# Fitting a nanobody to an FMN-binding protein

How can one binder satisfy a surface that mixes oily side chains, charges of both signs and exposed backbone? The oily parts need a close fit, while polar groups need partners to replace the water they lose. That is the problem at this site on an FMN-binding protein from Oenococcus oeni, shown here as what may be a single domain.

Target sequence: AQAGNHKTIKIDNTAKLQNGTYKLAEKNYDHGYRIVFSITVANGKLTKSNFDYVNKKGKSKTDDAAYEKAMKKANGVGPKEYIPKLNEELIKAYGSKEPSAVVDTVSGATESSNLFVIYAQQLIDRAQAGNHKT

Starting nanobody: EVQLLESGGGLVQPGGSLRLSCAASGRFFSILKMAWFRQAPGKERELVSEIKLNGGTNYADSVKGRFTISRDNSKNTLYLQMNSLKPEDTAVYYCNAKRVLTDINDDYWGQGTLVTVSS

Modelled complex:
Amino acid sequence: AQAGNHKTIKIDNTAKLQNGTYKLAEKNYDHGYRIVFSITVANGKLTKSNFDYVNKKGKSKTDDAAYEKAMKKANGVGPKEYIPKLNEELIKAYGSKEPSAVVDTVSGATESSNLFVIYAQQLIDRAQAGNHKT
Amino acid sequence: EVQLLESGGGLVQPGGSLRLSCAASGRFFSILKMAWFRQAPGKERELVSEIKLNGGTNYADSVKGRFTISRDNSKNTLYLQMNSLKPEDTAVYYCNAKRVLTDINDDYWGQGTLVTVSS
Repeated sequence: AQAGNHKTIKIDNTAKLQNGTYKLAEKNYDHGYRIVFSITVANGKLTKSNFDYVNKKGKSKTDDAAYEKAMKKANGVGPKEYIPKLNEELIKAYGSKEPSAVVDTVSGATESSNLFVIYAQQLIDRAQAGNHKT
Repeated sequence: EVQLLESGGGLVQPGGSLRLSCAASGRFFSILKMAWFRQAPGKERELVSEIKLNGGTNYADSVKGRFTISRDNSKNTLYLQMNSLKPEDTAVYYCNAKRVLTDINDDYWGQGTLVTVSS
């Protein structure tokens, strides 16, 4: 049964996504990590979604075994689970006949799911406009 | 370009309440970290409260429990509910927006709204 944990990304079904890679990154680190996020469009279709948290050395939060263990104990899910799931959800939702893509948020990772949707909307807007900047 | 316009300031008695608003123009309100600052006569501008994209809030110790920051992304508006006002809250209150991403100019200020708490 589906919980009420959906967020919606607006997609203009009358506008084609423009080929290219669209990127964003946060300025500031929080607890040693910042969000980086890119999407890739090929042949008018979304083919890659790369949301992640990286430290100052560029290492993914998914490689942080201590963080994974602590978060799983506290929340039931860690970065190795929720980060790939969010990226997969965006790819799965793309191409819907609906005017929007519905992304299931990940239970136990609500803050990251919310930021994912906000930033994904920014990247989709850029892809629809062909704008590699904000 | 982001433009910020504060409103809701005025004269109020100690113990009273005011609600400040900050209307933002431009796109991308949802990716801005928003804050309220204040500057009392003869003092440096100080952070009052801030609200992150994820909804997390932070307050100066002097206002905790009395002030509440909130945002409405559908109206591109930031709010500050100020309760139990004291004379030391008298200041010009400024809205501040910082973009959180690396590829944009990241610091915008309103012109301020005056709050006077006096008998």

Every structure is computed, and each change in binding is a prediction that nobody has measured. Numbering runs sequentially along each chain, without an antibody scheme.

At the start, the nanobody's CDR1 loop meets target Gln122 and Thr134, CDR2 rests against the helical residues Leu115 and Tyr119, and CDR3 forms backbone hydrogen bonds with target Ala25 and Lys27. All mutations are in the nanobody. Each mutant is built from and compared with the reference, the best design so far.

## Around the three loops

What happens with arginine in place of both Ile31 in CDR1 and Gly56 in CDR2?

Prediction: A large predicted gain, and this mutant becomes the reference. Arg31 keeps isoleucine's contact with target Gln122 and adds a salt bridge to Asp125. Arg56 pairs with target Asp30, where glycine had no steady contact. Nanobody Arg99 also gains a hydrogen bond to target Gln122, while Phe28 loses touch with that residue. Reaching acidic groups probably helps, though neither arginine can be credited alone.

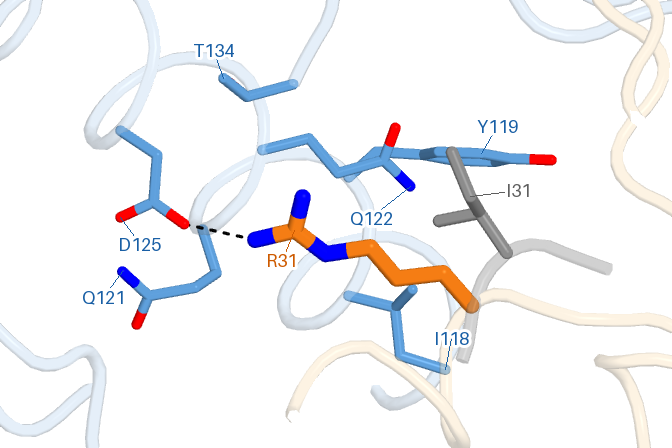
Arginine in place of Ile31 near target Gln122 and Asp125, with the old side chain gray, the new one orange and target residues blue. In every panel, a dashed line is a polar contact in that particular model; the text goes by what most predictions agree on, which may be fewer bonds.

What about lysine in place of Arg27 in CDR1, with threonine in place of Asp103 in CDR3?

Prediction: The predicted loss is large, and no reliable bound arrangement emerges. Nanobody Arg27 only grazes target Asp125, and Asp103 only brushes target Arg126, His132 and Lys133. Such faint contacts do not explain the result.

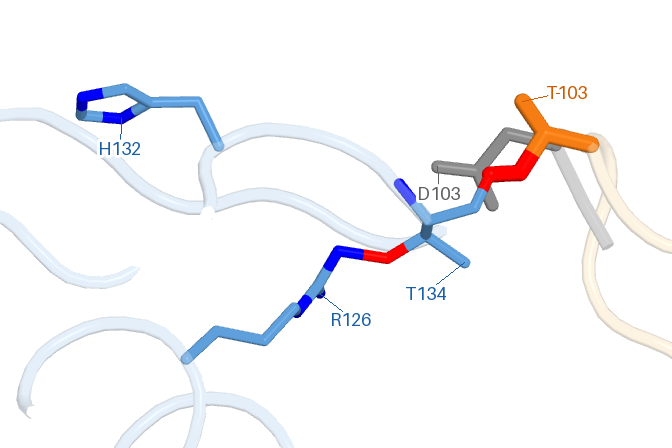
Threonine in place of Asp103, with target Arg126, His132 and Thr134.

How does tyrosine fare in place of both Arg27 and Leu53?

Prediction: A large predicted loss follows, with the binder's placement uncertain. Nanobody Arg27 is peripheral, but Leu53 in CDR2 nestles against target Leu115 and Tyr119. A rigid ring may fit poorly there, although either mutation could be responsible.

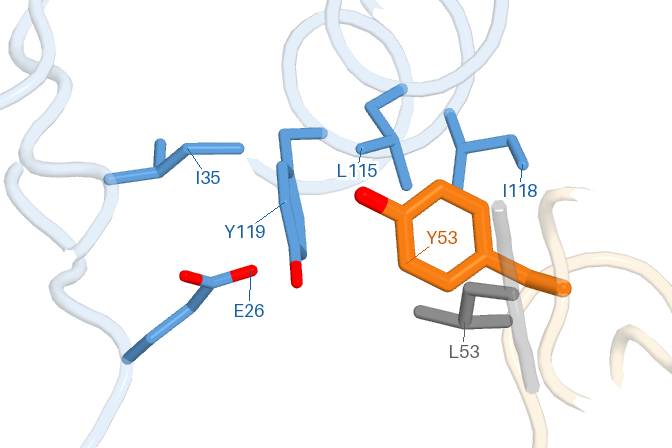
Tyrosine in place of Leu53, overlaid on the reference pose near target Leu115 and Tyr119.

## CDR3 and the target strand

What does glutamine do in place of Leu101?

Prediction: It brings a large predicted loss and no dependable model of the complex. Leucine lies against target Ala25 and Glu26, between nanobody residues that hydrogen-bond to the target backbone. A polar amide may give up water here without finding a partner.

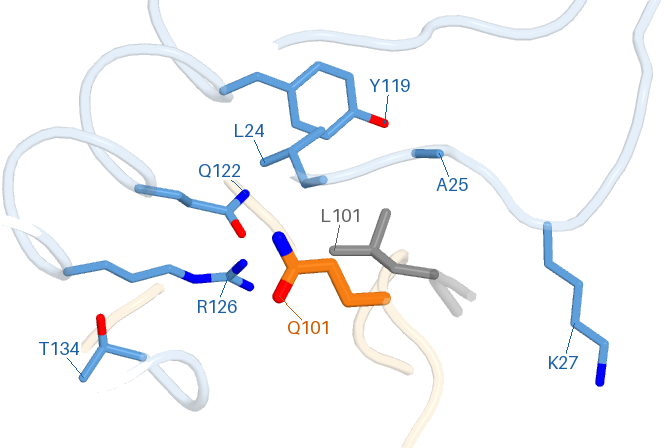
Glutamine in place of Leu101, overlaid on the reference pose near target Leu24 and Ala25.

And isoleucine in place of Leu101?

Prediction: This is a predicted gain, and Ile101 is carried forward. The contact shifts from target Ala25 and Glu26 to Leu24 and Ala25, and nanobody Arg99 and Asn105 gain hydrogen bonds to target Lys27. Isoleucine branches next to the backbone and favors extended chains, which may suit pairing with a strand.

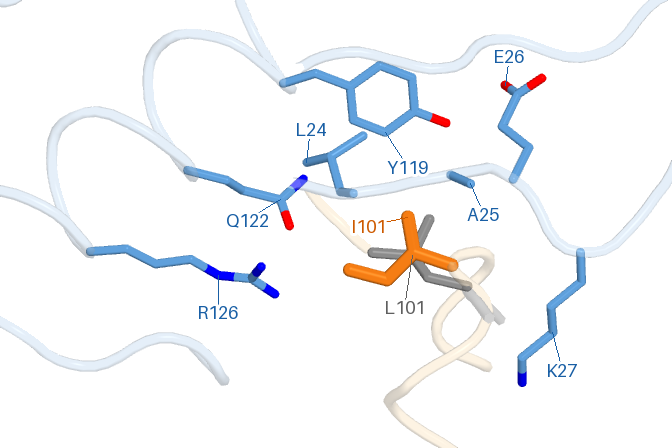
Isoleucine in place of Leu101, with target Leu24, Ala25, Glu26 and Lys27.

## CDR1 and CDR3 beside the helix

What comes of lysine in place of Ser30 and methionine in place of Arg31?

Prediction: The pair gives a predicted loss. Lys30, like serine, only skims target Ile118. Met31 touches target Tyr119 and Gln122 but cannot keep the salt bridge to Asp125. Nanobody Phe28 gains contact with target Thr134, while Arg99 loses its hydrogen bond to Gln122. The added nonpolar contact apparently fails to repay the lost polar bonds.

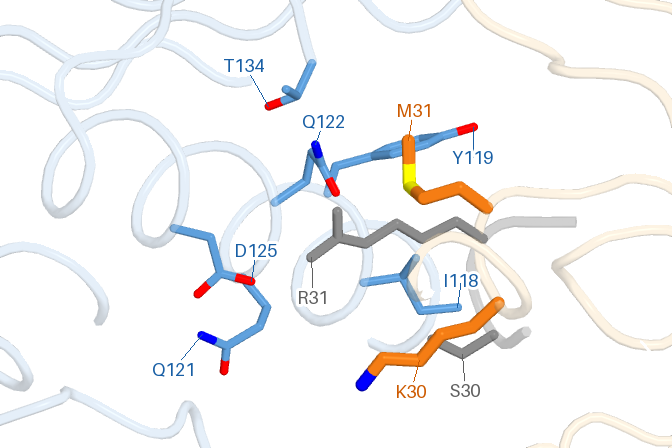
Methionine in place of Arg31 and lysine in place of Ser30, near target Ile118, Gln122 and Asp125.

What if glycine stands in place of Phe28 and tryptophan in place of Thr102?

Prediction: There is a large predicted loss, without a trustworthy pose. Phe28 has no steady target contact, whereas Thr102 shares a backbone hydrogen bond with target Ala25 and leans on Lys27. Tryptophan could disturb that pairing, or glycine could loosen CDR1.

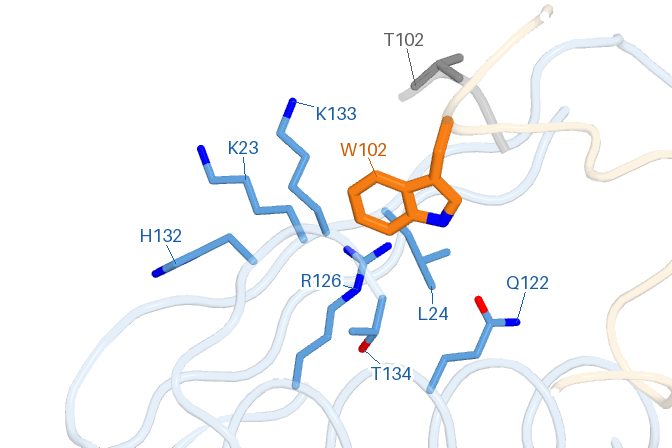
Tryptophan in place of Thr102, overlaid on the reference pose near target Lys23 and Leu24.

How about tyrosine in place of Arg31, with asparagine in place of Asp103?

Prediction: Predicted binding is essentially unchanged, so the reference stays. Tyr31 keeps the contact with target Gln122 and hydrogen-bonds to Asp125 where arginine made a salt bridge. Asn103 gives up a faint contact with target Lys133, and nanobody Ile104 settles against Thr134. A neutral hydrogen-bond donor seems able to serve at position 31.

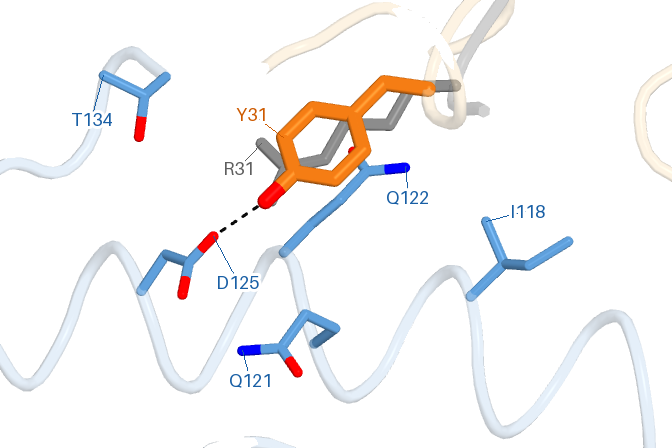
Tyrosine in place of Arg31, with target Gln122 and Asp125.

What is the effect of tyrosine in place of Phe28?

Prediction: No appreciable predicted change results, and Phe28 is kept. Phenylalanine has no lasting target contact, and tyrosine just reaches target Asp125, probably too loosely to matter.

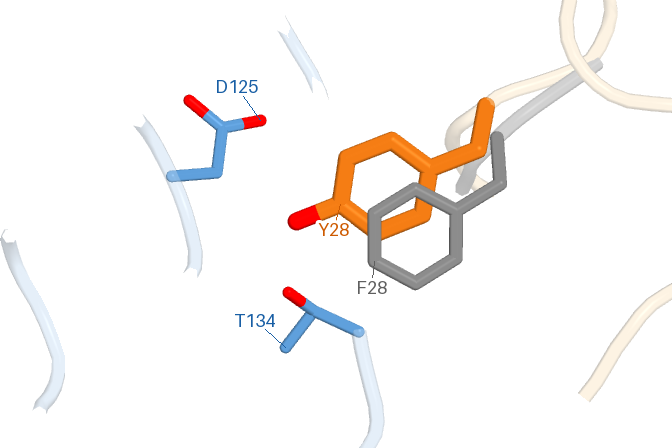
Tyrosine in place of Phe28, with target Asp125 and Thr134.

## CDR2 and CDR3 around target Tyr119

What follows from arginine in place of Leu53 and phenylalanine in place of Ile101?

Prediction: A large predicted loss, with no convincing docked structure. Leu53 rests on target Tyr119, and Ile101 on target Leu24 and Ala25. Putting a charge into one nonpolar contact and a ring into the other could spoil either.

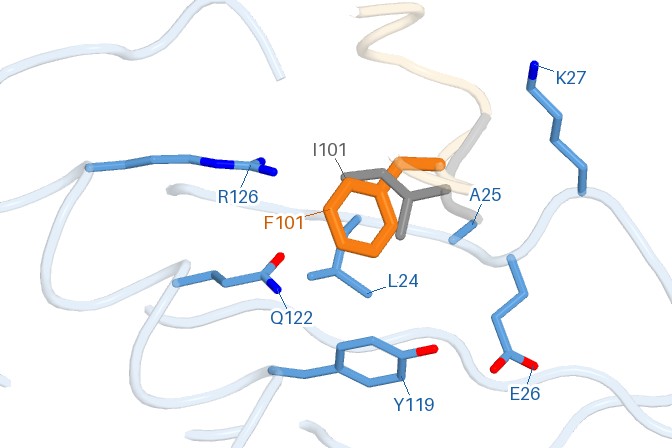
Phenylalanine in place of Ile101, with target Leu24, Ala25 and Tyr119.

What about tyrosine in place of Arg31, together with tryptophan in place of Leu53?

Prediction: This mutant shows a large predicted loss and cannot be placed reliably. The reference uses Arg31 at target Gln122 and Asp125, and Leu53 at target Tyr119. Since Tyr31 is tolerated in an earlier mutant, suspicion falls on tryptophan's bulk against the helix.

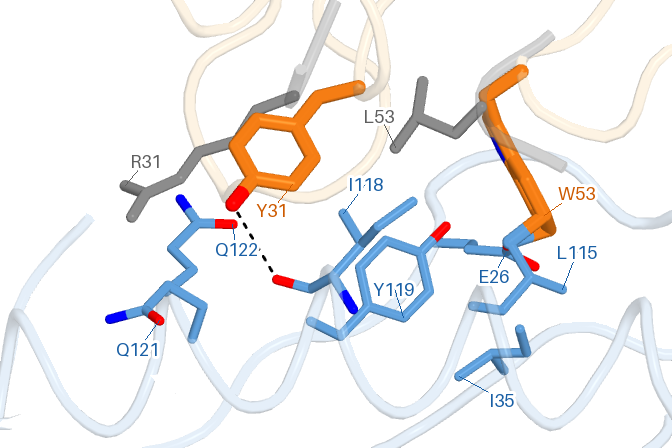
Tyrosine in place of Arg31 and tryptophan in place of Leu53, near target Leu115, Tyr119 and Gln122.

How does the binder respond to threonine in place of Arg56 and tyrosine in place of Val100?

Prediction: The result is a large predicted loss and an unresolved pose. In the reference, Arg56 bridges target Asp30 and Glu111, which neutral threonine cannot do. Val100 pairs its backbone with target Lys27 and touches Tyr119, where a ring may be crowded. Both mutations could contribute.

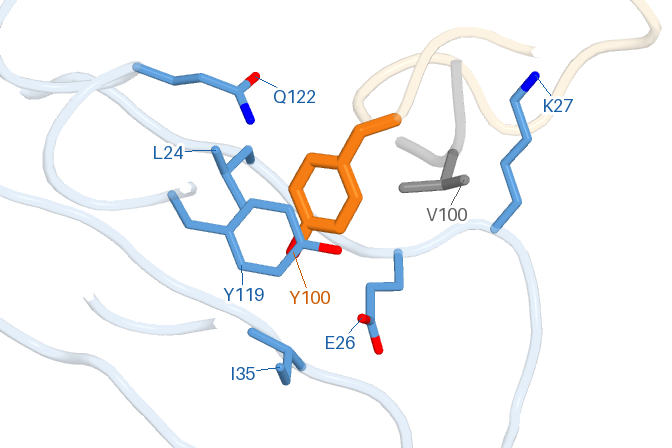
Tyrosine in place of Val100, overlaid on the reference pose near target Lys27 and Tyr119.

What happens with tyrosine in place of Asn54 and leucine in place of Val100?

Prediction: Together they cause a large predicted loss, leaving the bound geometry in doubt. Asn54 sits against target Glu111 and Leu115, and Val100 against target Tyr119. Both replacements are larger, so crowding is plausible at either spot.

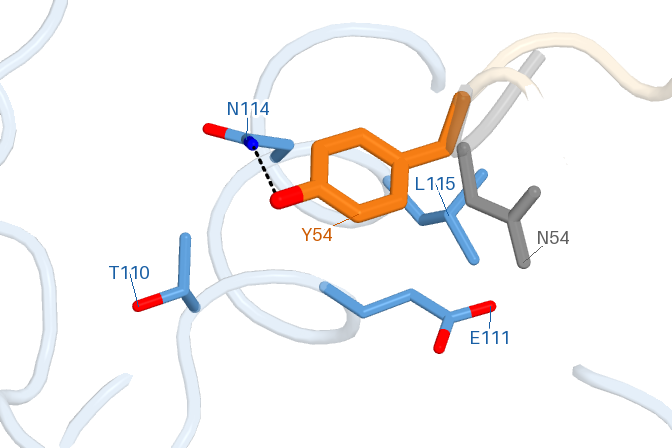
Tyrosine in place of Asn54, with target Glu111, Asn114 and Leu115.

And tryptophan alone in place of Val100?

Prediction: This single mutation is enough for a large predicted loss, with no credible pose. Valine fits against target Tyr119 while its backbone bonds to target Lys27. The much larger indole probably cannot fit without upsetting that arrangement.

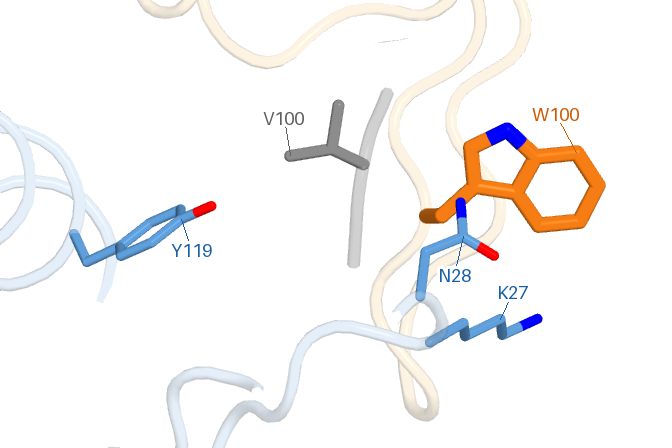
Tryptophan in place of Val100, with target Lys27, Asn28 and Tyr119.

What do asparagine in place of Lys52 and alanine in place of Asn54 do?

Prediction: They yield a predicted gain, and both enter the reference. Asn52 lightly touches target Glu111, where lysine had no steady contact. Ala54 retains the contacts with target Glu111 and Leu115, though nanobody Arg99 loses its hydrogen bond to target Gln122. Smaller side chains may seat CDR2 more comfortably, but the contacts do not clearly explain the gain.

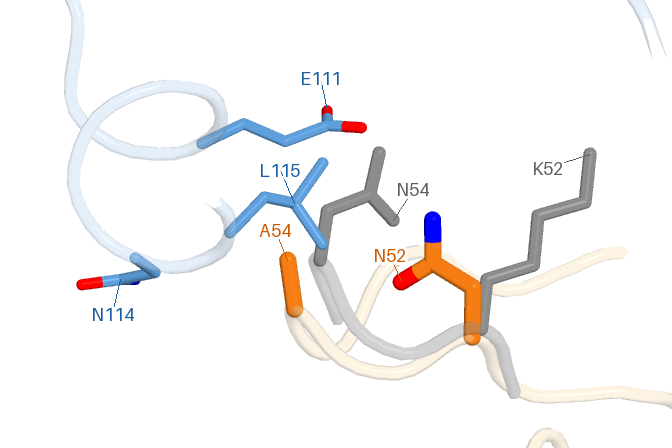
Alanine in place of Asn54 and asparagine in place of Lys52, near target Glu111 and Leu115.

How does tyrosine fare in place of Ile101?

Prediction: The outcome is a large predicted loss. Tyrosine keeps contact with target Leu24 and reaches Tyr119 and Gln122, but leaves Ala25. The ring may favor the helix at the strand's expense, so touching new residues need not mean a better fit.

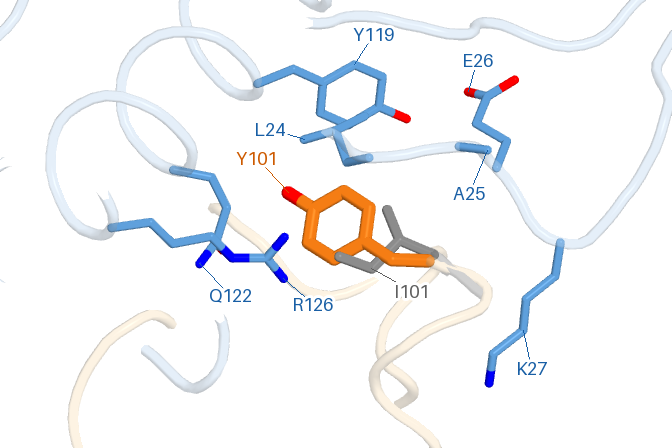
Tyrosine in place of Ile101, with target Leu24, Ala25, Tyr119 and Gln122.

## Charged residues at the rim

What if asparagine stands in place of Ala54 and glycine in place of Arg56?

Prediction: Restoring these starting residues gives a large predicted loss and no reliable pose. Ala54 contacts target Glu111 and Leu115, and Arg56 forms salt bridges with target Asp30 and Glu111. Earlier references accommodate Asn54, so removing the arginine is the likelier cause.

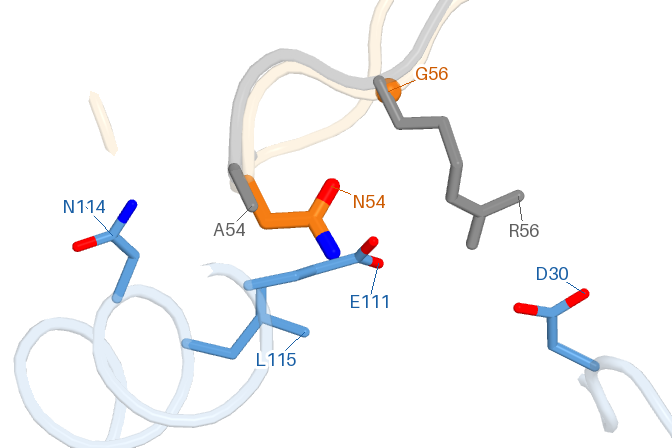
Asparagine in place of Ala54 and glycine in place of Arg56, overlaid on the reference pose near target Asp30, Glu111 and Leu115.

What comes of glutamate in place of both Arg99 and Val100?

Prediction: A large predicted loss results, although both positions keep their backbone bonds to target Lys27. Position 99 loses its hydrogen bond to the backbone of target Thr134, and position 100 its contact with Tyr119. Nanobody Arg31 also parts from target Asp125 and Thr102 loses its packing against Ala25, while Ile101 gains contact with Tyr119 and Asp103 bonds to Thr134. Negative charge may be unwelcome so near target Glu26.

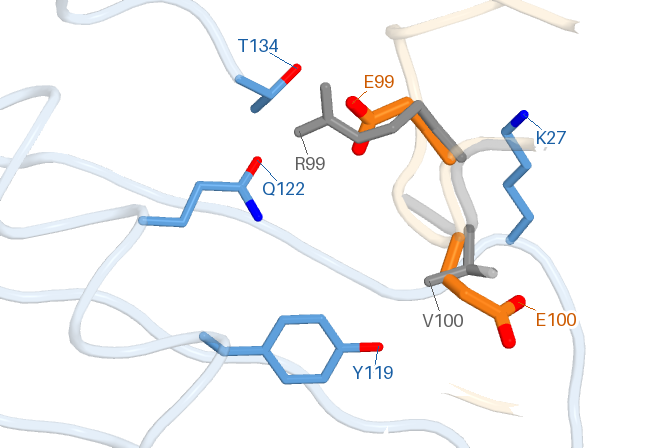
Glutamate in place of Arg99 and Val100, with target Lys27, Tyr119, Gln122 and Thr134.

## The interface as a whole

The best design carries Arg31, Asn52, Ala54, Arg56 and Ile101. It shows a large predicted gain over the start, and its interface is modelled with confidence.

Final nanobody: EVQLLESGGGLVQPGGSLRLSCAASGRFFSRLKMAWFRQAPGKERELVSEINLAGRTNYADSVKGRFTISRDNSKNTLYLQMNSLKPEDTAVYYCNAKRVITDINDDYWGQGTLVTVSS

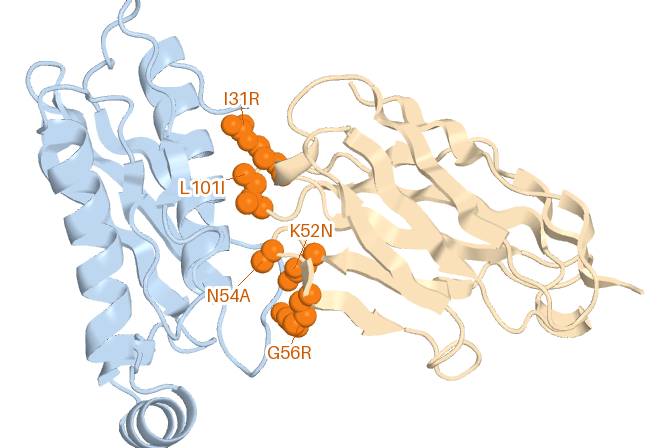
The final complex, with the target pale blue, the nanobody pale orange and side chains that differ from the start as orange spheres.

What does this target want from a binder? The predictions favor a CDR3 whose backbone pairs with target Ala25 and Lys27, using compact, branched Val100, Ile101 and Thr102, with Arg99 and Asn105 adding hydrogen bonds. In CDR2, they favor leucine at position 53 against target Ile118 and Tyr119, and small Ala54, accompanied by Asn52, against target Glu111 and Leu115.

At the rim, they favor long side chains that reach the target's acids: Arg56 for Asp30 and Glu111, and arginine or perhaps tyrosine at position 31 for Asp125. They argue against glutamine or tyrosine at position 101 and tryptophan at 100. Less certainly, since these come from paired mutations, they discourage rings at 53, 54 and 102, charge at 53, acids at 99 and 100, and giving up Arg56.